# Reading an antibody interface against a HicB-like antitoxin

The starting design is an antibody Fv whose heavy and light chains sit across helices, loops and a strand of a bacterial HicB-like antitoxin domain-containing protein.

Target sequence: MKDVNYYDALPWEVQIERDLRKDGSIYYVARHPEFGPVSGPIGTGSTPEEALVELREARRSLIRVLLERGDSIPDPRPVKAAVS

Starting design: VH: EVKLHQSGAELVNPGASVKISCKAPGYTLKDLFTEWVKQRPGHGLEWIGEILIHKDYTNYNEKFKDKATFTADTSSNTAYMQLSSLTSDDSAVYYCAKLGFAYWGQGTTVTVSS VL: DIELTQSPSSMYASLGERVTITCKASQDVYNWLNWFQQKPGKSPKTLIYHSDKLEDGVPSRFSGSGSGQDYSLIISSLEFEDMGIYYCLQSNAYPATFGGGTKLELK

Backbone model:
């Protein structure tokens, strides 16, 4: 049976960007493009590692809700070999 | 079943401000954006923007950035939208939504009159 | 902003008819397109997400199709309770934008 742990372990694509807080300090925003650009799960943090931890928590919460509703969960984007 | 509860209808004077609340049950939805939507007769539905309650992370539709301000109370899982400098164009039903617009609040009617 | 043009803006249909409503985007939205039904005095209700995925609890007579800029909502056999206004929404790019709506009335 496919549960939260099954989907959480899939090879989701990660996109991470830097941004500025009001005080000018740098923070990071991480997301999975498979869940859509608008309203998709994100993680934020002062380091990339913090942002990724929070993204995983958001992803797990979203997957849990989708499973409870019987909604489809997207597939990870295909991995494309870029090496010679 | 998840239900979003919005604050009640508002009758306000031009130039005033109003603050609308949107409460989601439990912690299961705290990591998801709260979306805000405006509906007027003849103008359809307009996306105002979104807030991630526990991170104070917001995205505004540029059209509304000087009209709407999002805040949140993480402990109560409640999002707020403040509308300022109200005019008759702000008279509308305002909705909150979550989970990519799958869950909707019941709507809050704001009527601006003198 | 991505503009969504719904067609028709209103229509009449008979019970049992097949109904097709279209939504054309001003640029590719990569299947990040939802369909909603709204009845008078009620909140919108999601029918279709990600262009062709049926929301749980929505009758199977509803379906969605499309890609790129061109999307459709289909009701295979119209029922009385399907009267209302239908909206599309794109969530591919900020700001999210809605179509102008399609009012569906009983003939």
């Amino acid at each position: 049976m496919k549960d939260v742990n099954y989907y959480d372990a899939l090879p989701w694509e990660v996109q991470i960007e830097r941004d500025l807080r009001k005080d000018g300090s740098i923070y990071y925003v991480a997301r999975h493009p498979e869940f859509g650009p608008v309203s998709g799960p994100i993680g934020t943090g002062s380091t990339p590692e913090e942002a990724l931890v929070e993204l995983r928590e958001a992803r797990r919460s979203l997957i849990r809700v989708l499973l409870e509703r019987g909604d489809s969960i997207p597939d990870p984007r295909p991995v494309k070999a870029a090496v010679s | 079943e998840v239900k979003l509860h919005q604050s009640g209808a508002e009758l306000v004077n031009p130039g005033a401000s109003v603050k609308i609340s949107c409460k989601a049950p439990g912690y299961t939805l705290k990591d998801l954006f709260t979306e805000w939507v405006k509906q007027r007769p003849g103008h359809g539905l307009e996306w105002i923007g979104e807030i991630l309650i526990h991170k104070d992370y917001t995205n505004y539709n540029e059209k509304f950035k000087d009209k709407a301000t999002f805040t949140a109370d993480t402990s109560s899982n409640t999002a707020y939208m403040q509308l300022s400098s109200l005019t008759s164009d702000d008279s509308a039903v305002y909705y909150c939504a979550k989970l990519g617009f799958a869950y909707w609040g019941q709507g809050t009617t704001v009527t601006v009159s003198s | 902003d991505i503009e969504l043009t719904q067609s028709p803006s209103s229509m009449y249909a008979s019970l049992g008819e097949r109904v097709t409503i279209t939504c054309k985007a001003s640029q590719d939205v990569y299947n990040w397109l939802n369909w909603f039904q709204q009845k008078p005095g009620k909140s919108p209700k999601t029918l279709i997400y990600h262009s062709d995925k049926l929301e749980d609890g929505v009758p199977s007579r509803f379906s969605g199709s499309g890609s790129g800029q061109d999307y459709s909502l289909i009701i295979s056999s119209l029922e009385f309770e399907d009267m209302g206004i239908y909206y599309c929404l794109q969530s591919n790019a900020y700001p999210a934008t809605f179509g102008g709506g399609t009012k569906l009335e009983l003939k």

Numbering runs sequentially along each chain. Binder residues are marked heavy or light, and unmarked residues belong to the target. The heavy chain lies along a helix at Ala58, Ser61, Leu62 and Val65 and covers Ile42. The light chain meets the stretch from Glu34 to Val38, and both chains reach Arg69.

Every structure and binding outcome here is predicted by computation, and none is measured.

## 1. Light Tyr49Val

Light Tyr49, a framework residue, rests against Asp71 and Ser72 and hydrogen-bonds to the Ser72 backbone. Is predicted binding preserved, improved or reduced following light Tyr49Val?

Predicted binding is reduced, so the starting design stays. Valine only grazes Ser72, and new contacts elsewhere, including heavy Trp47 on Val38, do not compensate. The short side chain probably cannot replace the ring's reach or its hydroxyl.

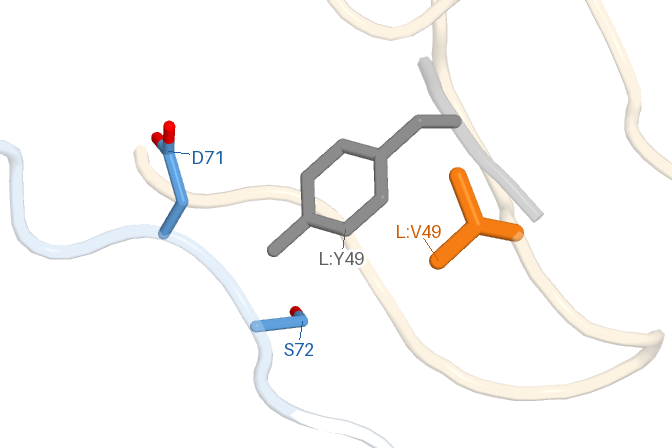
Light Tyr49Val beside Asp71 and Ser72, with the old side chain gray, the new one orange and target residues blue. In every panel, a dashed line is a polar contact in that particular model; the text goes by what most predictions agree on, which may be fewer bonds.

## 2. Heavy Thr28Pro and Lys55Arg

Heavy Thr28 in CDR-H1 brushes Val65, while heavy Lys55 in CDR-H2 forms a salt bridge with Glu54. Are heavy Thr28Pro and Lys55Arg likely to harm binding?

No, they are predicted to help, and both are carried forward. The proline settles against Ser61 and Val65, the arginine keeps the salt bridge, and heavy Tyr27 gains packing and a hydrogen bond with Arg64. Proline may stiffen the loop in a shape that suits the helix, though neither mutation is tested alone.

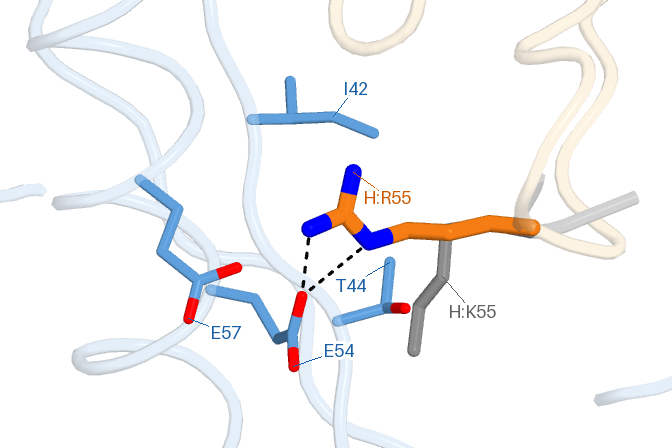
Heavy Lys55Arg with target Ile42, Thr44, Glu54 and Glu57.

## 3. Heavy Leu99Ile and Tyr103Gly, light Ala93Gly and Ala96Glu

In CDR-H3, heavy Leu99 contacts Val65 and Arg69, and heavy Tyr103 hydrogen-bonds to Arg69. Light Ala93 and Ala96 in CDR-L3 skim Val38. Does the variant with these four mutations hold the target more tightly?

Seemingly not; its modelled grip loosens greatly, and it is dropped. Neither new heavy residue keeps a steady contact, although light Glu96 presses on Val38. Losing the side chains around Arg69 is a plausible cause, but the light mutations may contribute.

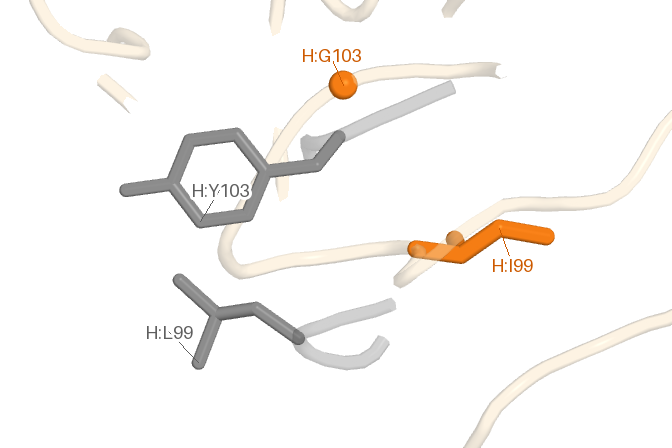
Heavy Leu99Ile and Tyr103Gly, with the old binder laid onto the new pose and no target residues drawn.

## 4. Heavy Leu32Asn and Leu52Ile

Heavy Leu32 in CDR-H1 lies against Leu62, and heavy Leu52 in CDR-H2 against Ile42. What effect do heavy Leu32Asn and Leu52Ile have on predicted affinity?

Predicted affinity decreases sharply, and neither is kept. The isoleucine still meets Ile42, but the asparagine finds no stable partner, and heavy Tyr27 lets go of Arg64. A polar amide probably suits Leu62 poorly, although this step does not isolate it.

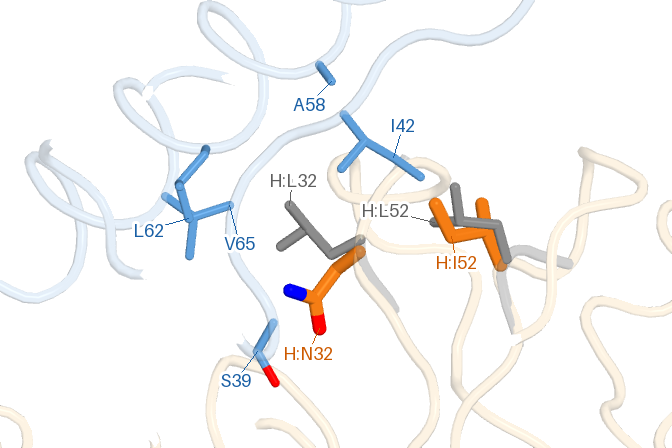
Heavy Leu32Asn and Leu52Ile with target Ser39, Ile42, Ala58, Leu62 and Val65.

## 5. Heavy Leu99Trp, light Asn92Phe

Heavy Leu99 sits against Val65 and Arg69, while light Asn92 in CDR-L3 just reaches Pro37. Is predicted binding preserved, improved or reduced when they become tryptophan and phenylalanine?

It is greatly reduced in the prediction, and the best design so far stands. The variant cannot be placed reliably on the target, so no contacts explain the result. Crowding by the larger rings is one possibility.

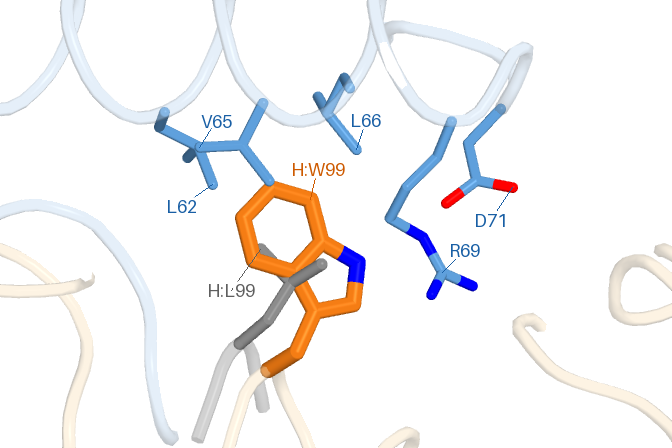
Heavy Leu99Trp with target Leu62, Val65, Leu66, Arg69 and Asp71.

## 6. Heavy Asp31Asn and Leu52Gly, light Trp32Tyr and Asp56Gln

Heavy Asp31 in CDR-H1 touches Ala58 and hydrogen-bonds to Ser61, and heavy Leu52 covers Ile42. Light Trp32 in CDR-L1 spans Glu34 to Pro37, while light Asp56 in CDR-L2 now only brushes Arg69 and Asp71. Are these four mutations likely to harm binding?

Yes, they are predicted to be very harmful and are discarded. Heavy Asn31 keeps the Ser61 bond, but heavy Gly52 leaves Ile42 and light Tyr32 lies against Gly36 alone. Thinner packing at several sites may add up to the loss.

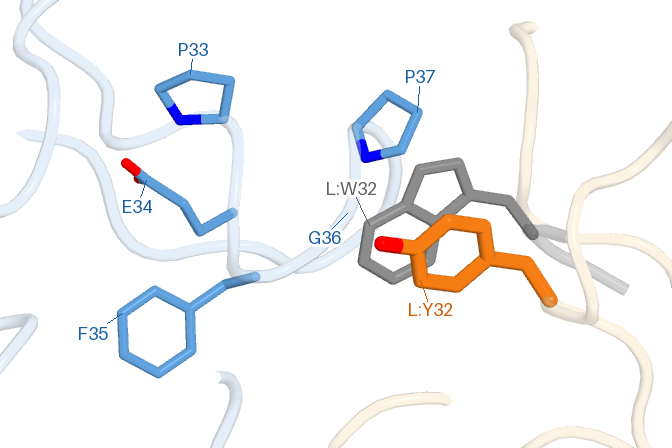
Light Trp32Tyr beside the target stretch from Pro33 to Pro37.

## 7. Heavy Arg55Met, Leu99Phe and Gly100Ser, light Asp56Ser

Heavy Arg55 pairs with Glu54, and heavy Leu99 contacts Val65 and Arg69. Heavy Gly100 lightly touches Ser39, as light Asp56 does Arg69 and Asp71. Does this variant hold on more tightly?

Seemingly not; its predicted grip loosens, and it is set aside. Heavy Phe99 adds Leu62 and Leu66 to its contacts, and light Ser56 bonds to the Arg69 backbone. Heavy Met55 touches Thr44 and Glu54 but cannot form a salt bridge, a loss that may outweigh those gains.

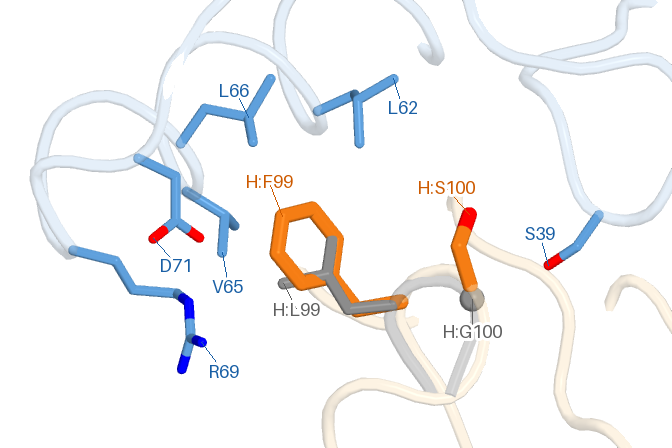
Heavy Leu99Phe and Gly100Ser with target Ser39, Leu62, Val65, Leu66 and Arg69.

## 8. Heavy Arg55His, light Trp32His

Heavy Arg55 offers Glu54 a positive charge, and light Trp32 covers Glu34 to Pro37. How does histidine at both positions affect predicted affinity?

Computed affinity falls steeply, and the pair is rejected. Heavy His55 scarcely reaches Glu54. Light His32 bonds to the Pro33 backbone but gives up Pro37, and heavy Tyr27 loses Arg64. Histidine is mostly uncharged yet polar, so it may replace neither arginine's charge nor tryptophan's hydrophobic face.

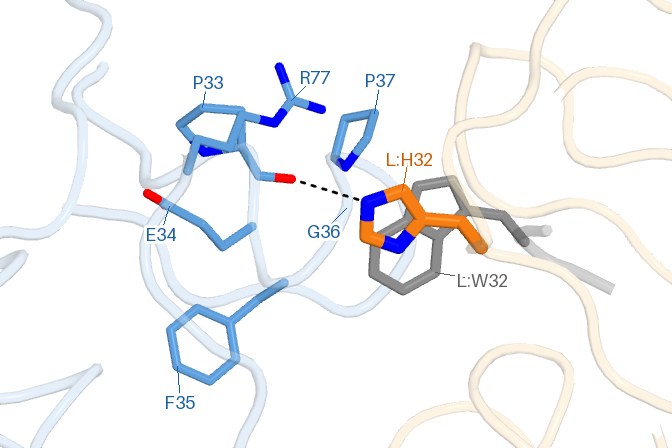
Light Trp32His with target Pro33 to Pro37 and Arg77.

## 9. Heavy Pro28Gln and Arg55Leu, light Lys53Phe and Ser91Lys

Heavy Pro28 rests on Ser61 and Val65, and heavy Arg55 pairs with Glu54. Light Lys53 in CDR-L2 touches Ser72, and light Ser91 in CDR-L3 shares a backbone hydrogen bond with Val38. Is predicted binding preserved, improved or reduced after these mutations?

Predicted binding is reduced, and none is retained. The light positions keep their partners, though the backbone bond goes. Heavy Gln28 only skims the helix, and heavy Leu55 turns to Gly43 and Thr44. Looser helix packing and the missing salt bridge are plausible contributors.

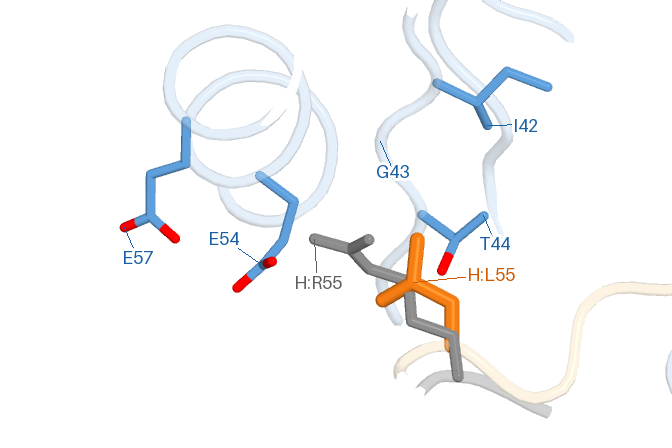
Heavy Arg55Leu with target Ile42, Gly43, Thr44, Glu54 and Glu57.

## 10. Heavy Asp31Leu

Heavy Asp31 lies against Ala58 and Ser61 and hydrogen-bonds to the latter. Is heavy Asp31Leu likely to be harmful to binding?

No, it is predicted to be beneficial, and it joins the best design so far. Leucine gives up the hydrogen bond but stretches across Glu57, Ala58 and Ser61, while heavy Glu50 gains a bond to the Ser39 backbone. The gain probably reflects broader nonpolar packing and the removal of a negative charge near Glu57.

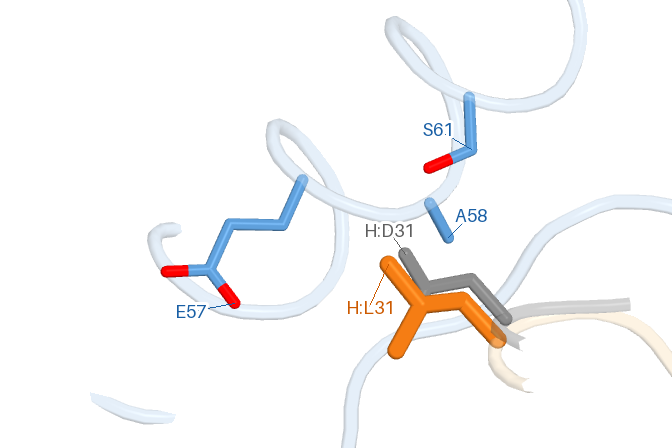
Heavy Asp31Leu with target Glu57, Ala58 and Ser61.

## 11. Heavy Leu29Pro, Leu32Ile and Tyr57Leu, light Tyr49Lys

Heavy Leu29 meets Val65, and heavy Leu32 meets Leu62. Heavy Tyr57 in CDR-H2 covers the target's Tyr27, Val29, Ile42 and Thr44, while light Tyr49 engages Asp71 and Ser72. Does replacing all four tighten the hold on the target?

Seemingly not; the modelled hold is far looser, and the variant is dropped. Heavy Pro29 and heavy Ile32 keep their partners, but heavy Leu57 retains only Ile42. Light Lys49 loses the bonds to Ser72 and puts a positive charge near Arg69. Both lost aromatic surface and repulsion may matter.

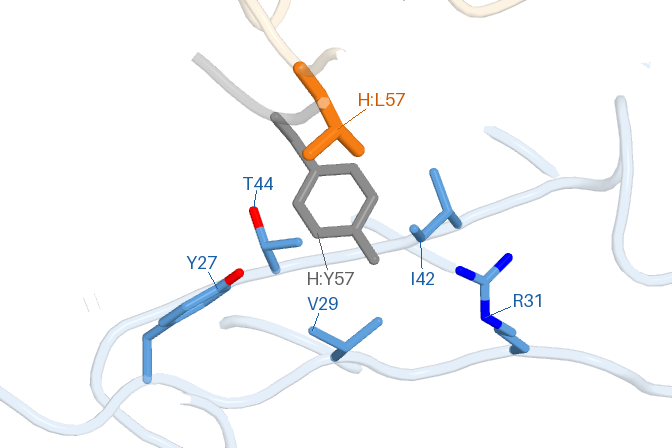
Heavy Tyr57Leu with target Tyr27, Val29, Arg31, Ile42 and Thr44.

## 12. Heavy Leu99Arg, light Asp56Tyr

Heavy Leu99 nestles against Val65 and Arg69, and light Asp56 sits at the fringe of Arg69 and Asp71. What do heavy Leu99Arg and light Asp56Tyr do to expected affinity?

Expected affinity drops a long way, and neither is adopted. No dependable binding arrangement emerges, so any explanation is tentative. An arginine would probably be unwelcome between hydrophobic Val65 and positive Arg69.

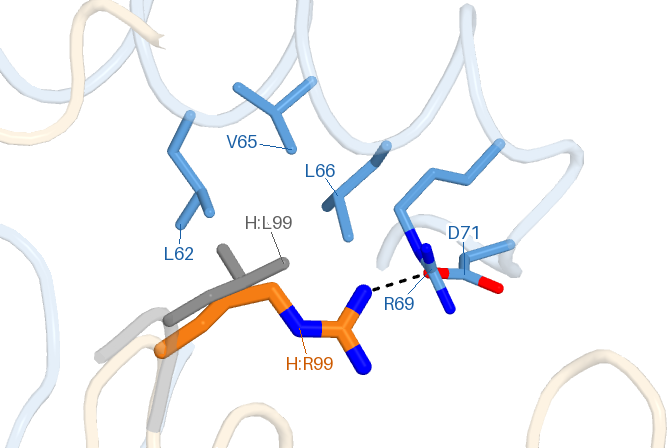
Heavy Leu99Arg with target Leu62, Val65, Leu66, Arg69 and Asp71.

## 13. Heavy Arg55Ser, light Ser91Glu

Heavy Arg55 bridges to Glu54, and light Ser91 holds Val38 through packing and a backbone bond. Is predicted binding preserved, improved or reduced following heavy Arg55Ser and light Ser91Glu?

Modelled binding is reduced, leaving the best design so far unchanged. Light Glu91 trades the backbone bond for one to Ser39, while heavy Glu50 loses its own bond to that residue. Heavy Ser55 merely grazes Thr44, so the absent salt bridge is again a suspect.

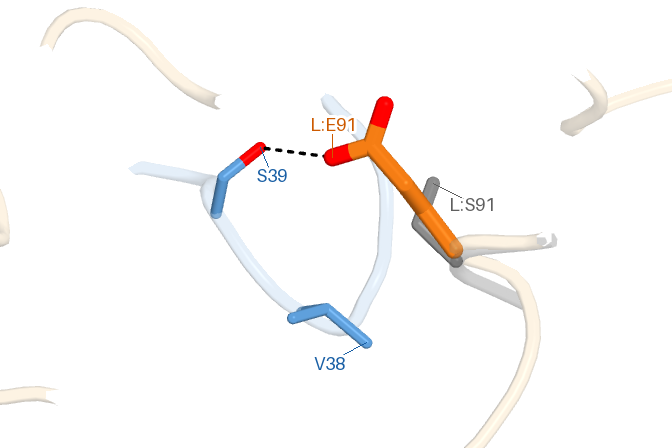
Light Ser91Glu with target Val38 and Ser39.

## 14. Heavy Glu50Gln, light Trp32Phe, Ser91Thr and Tyr94Phe

Heavy Glu50 in CDR-H2, light Ser91 and light Tyr94 in CDR-L3 hydrogen-bond to the target backbone at Ser39, Val38 and Pro37, respectively. Light Trp32 now covers Glu34 to Gly36. Are these four mutations likely to harm binding?

No, the prediction improves, and all four are carried forward. Heavy Gln50 bonds to the Val38 backbone, and heavy Glu35 gains a bond to Ser39. Light Phe32 rests on Phe35 and Gly36, light Thr91 on Val38, and light Phe94 on Pro37 and Val38, all without hydrogen bonds. This patch may prefer less polar partners, but no single mutation can take the credit.

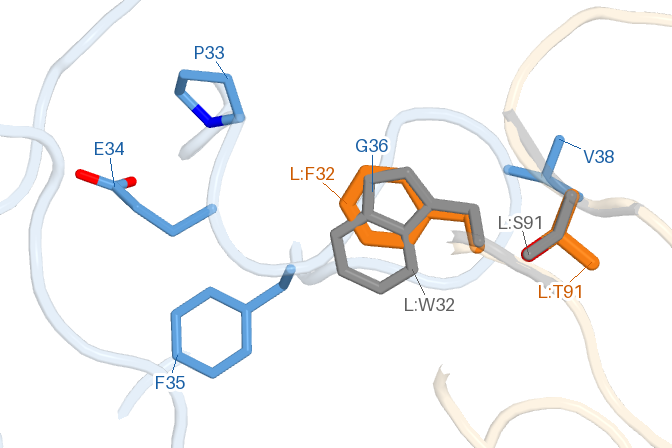
Light Trp32Phe and Ser91Thr with target Pro33 to Gly36 and Val38.

## 15. Heavy Gly100Ser

Heavy Gly100 in CDR-H3 makes only glancing contact with Ser39. Does the heavy Gly100Ser variant hold the target more tightly?

Seemingly not; its predicted grip stays similar, and glycine remains. Serine touches Ser39 just as faintly, though heavy Phe33 regains contact there. The position appears to have room for a small side chain without rewarding this one.

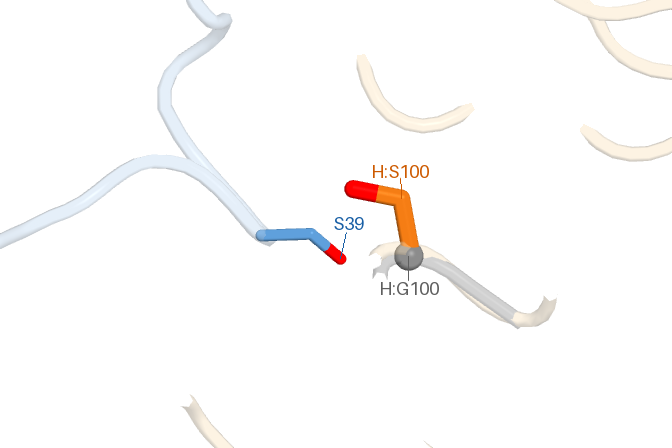
Heavy Gly100Ser beside target Ser39.

## The resulting design

The overall best design comes from step 14 and is predicted to bind far better than the start, with a confidently modelled interface. It carries heavy Thr28Pro, Asp31Leu, Glu50Gln and Lys55Arg, plus light Trp32Phe, Ser91Thr and Tyr94Phe.

Final design: VH: EVKLHQSGAELVNPGASVKISCKAPGYPLKLLFTEWVKQRPGHGLEWIGQILIHRDYTNYNEKFKDKATFTADTSSNTAYMQLSSLTSDDSAVYYCAKLGFAYWGQGTTVTVSS VL: DIELTQSPSSMYASLGERVTITCKASQDVYNFLNWFQQKPGKSPKTLIYHSDKLEDGVPSRFSGSGSGQDYSLIISSLEFEDMGIYYCLQTNAFPATFGGGTKLELK

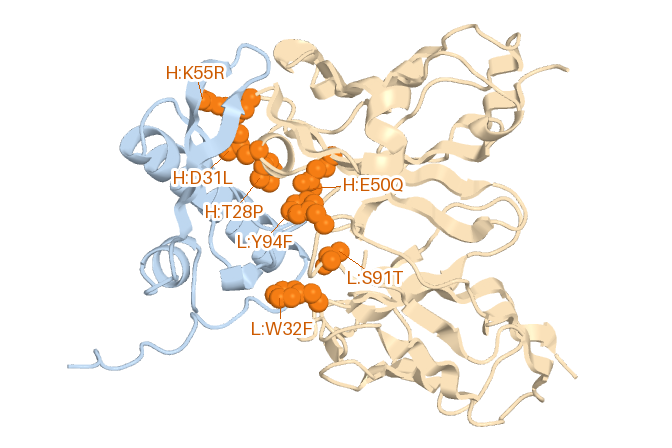
The whole final complex, with the target pale blue, the binder pale orange and side chains that differ from the start as orange spheres.

## What this target wants

Along the helix from Glu57 to Val65, the predictions favor nonpolar side chains: proline at heavy 28 and leucines at heavy 29, 31 and 32, with heavy Tyr27 bonding to Arg64. Only heavy Leu31 shows its benefit in isolation. They also favor a long, positive side chain at heavy 55 facing Glu54, with heavy Leu52 and the ring of heavy Tyr57 covering Ile42 and the nearby strands.

Around Arg69 and Ser72, the preferred set is heavy Leu99, heavy Tyr103, light Glu55 and light Tyr49. From Phe35 to Ser39, it is phenylalanines at light 32 and 94 and threonine at light 91, with hydrogen bonds supplied by heavy Glu35 and heavy Gln50.

The predictions argue directly against shortening light Tyr49 to valine. Less certainly, because the mutations come in groups, they disfavor replacing heavy Leu99, losing the charge at heavy 55, making heavy 32 polar, charging light 91, placing positive side chains near Arg69, and stripping contact residues down to glycine.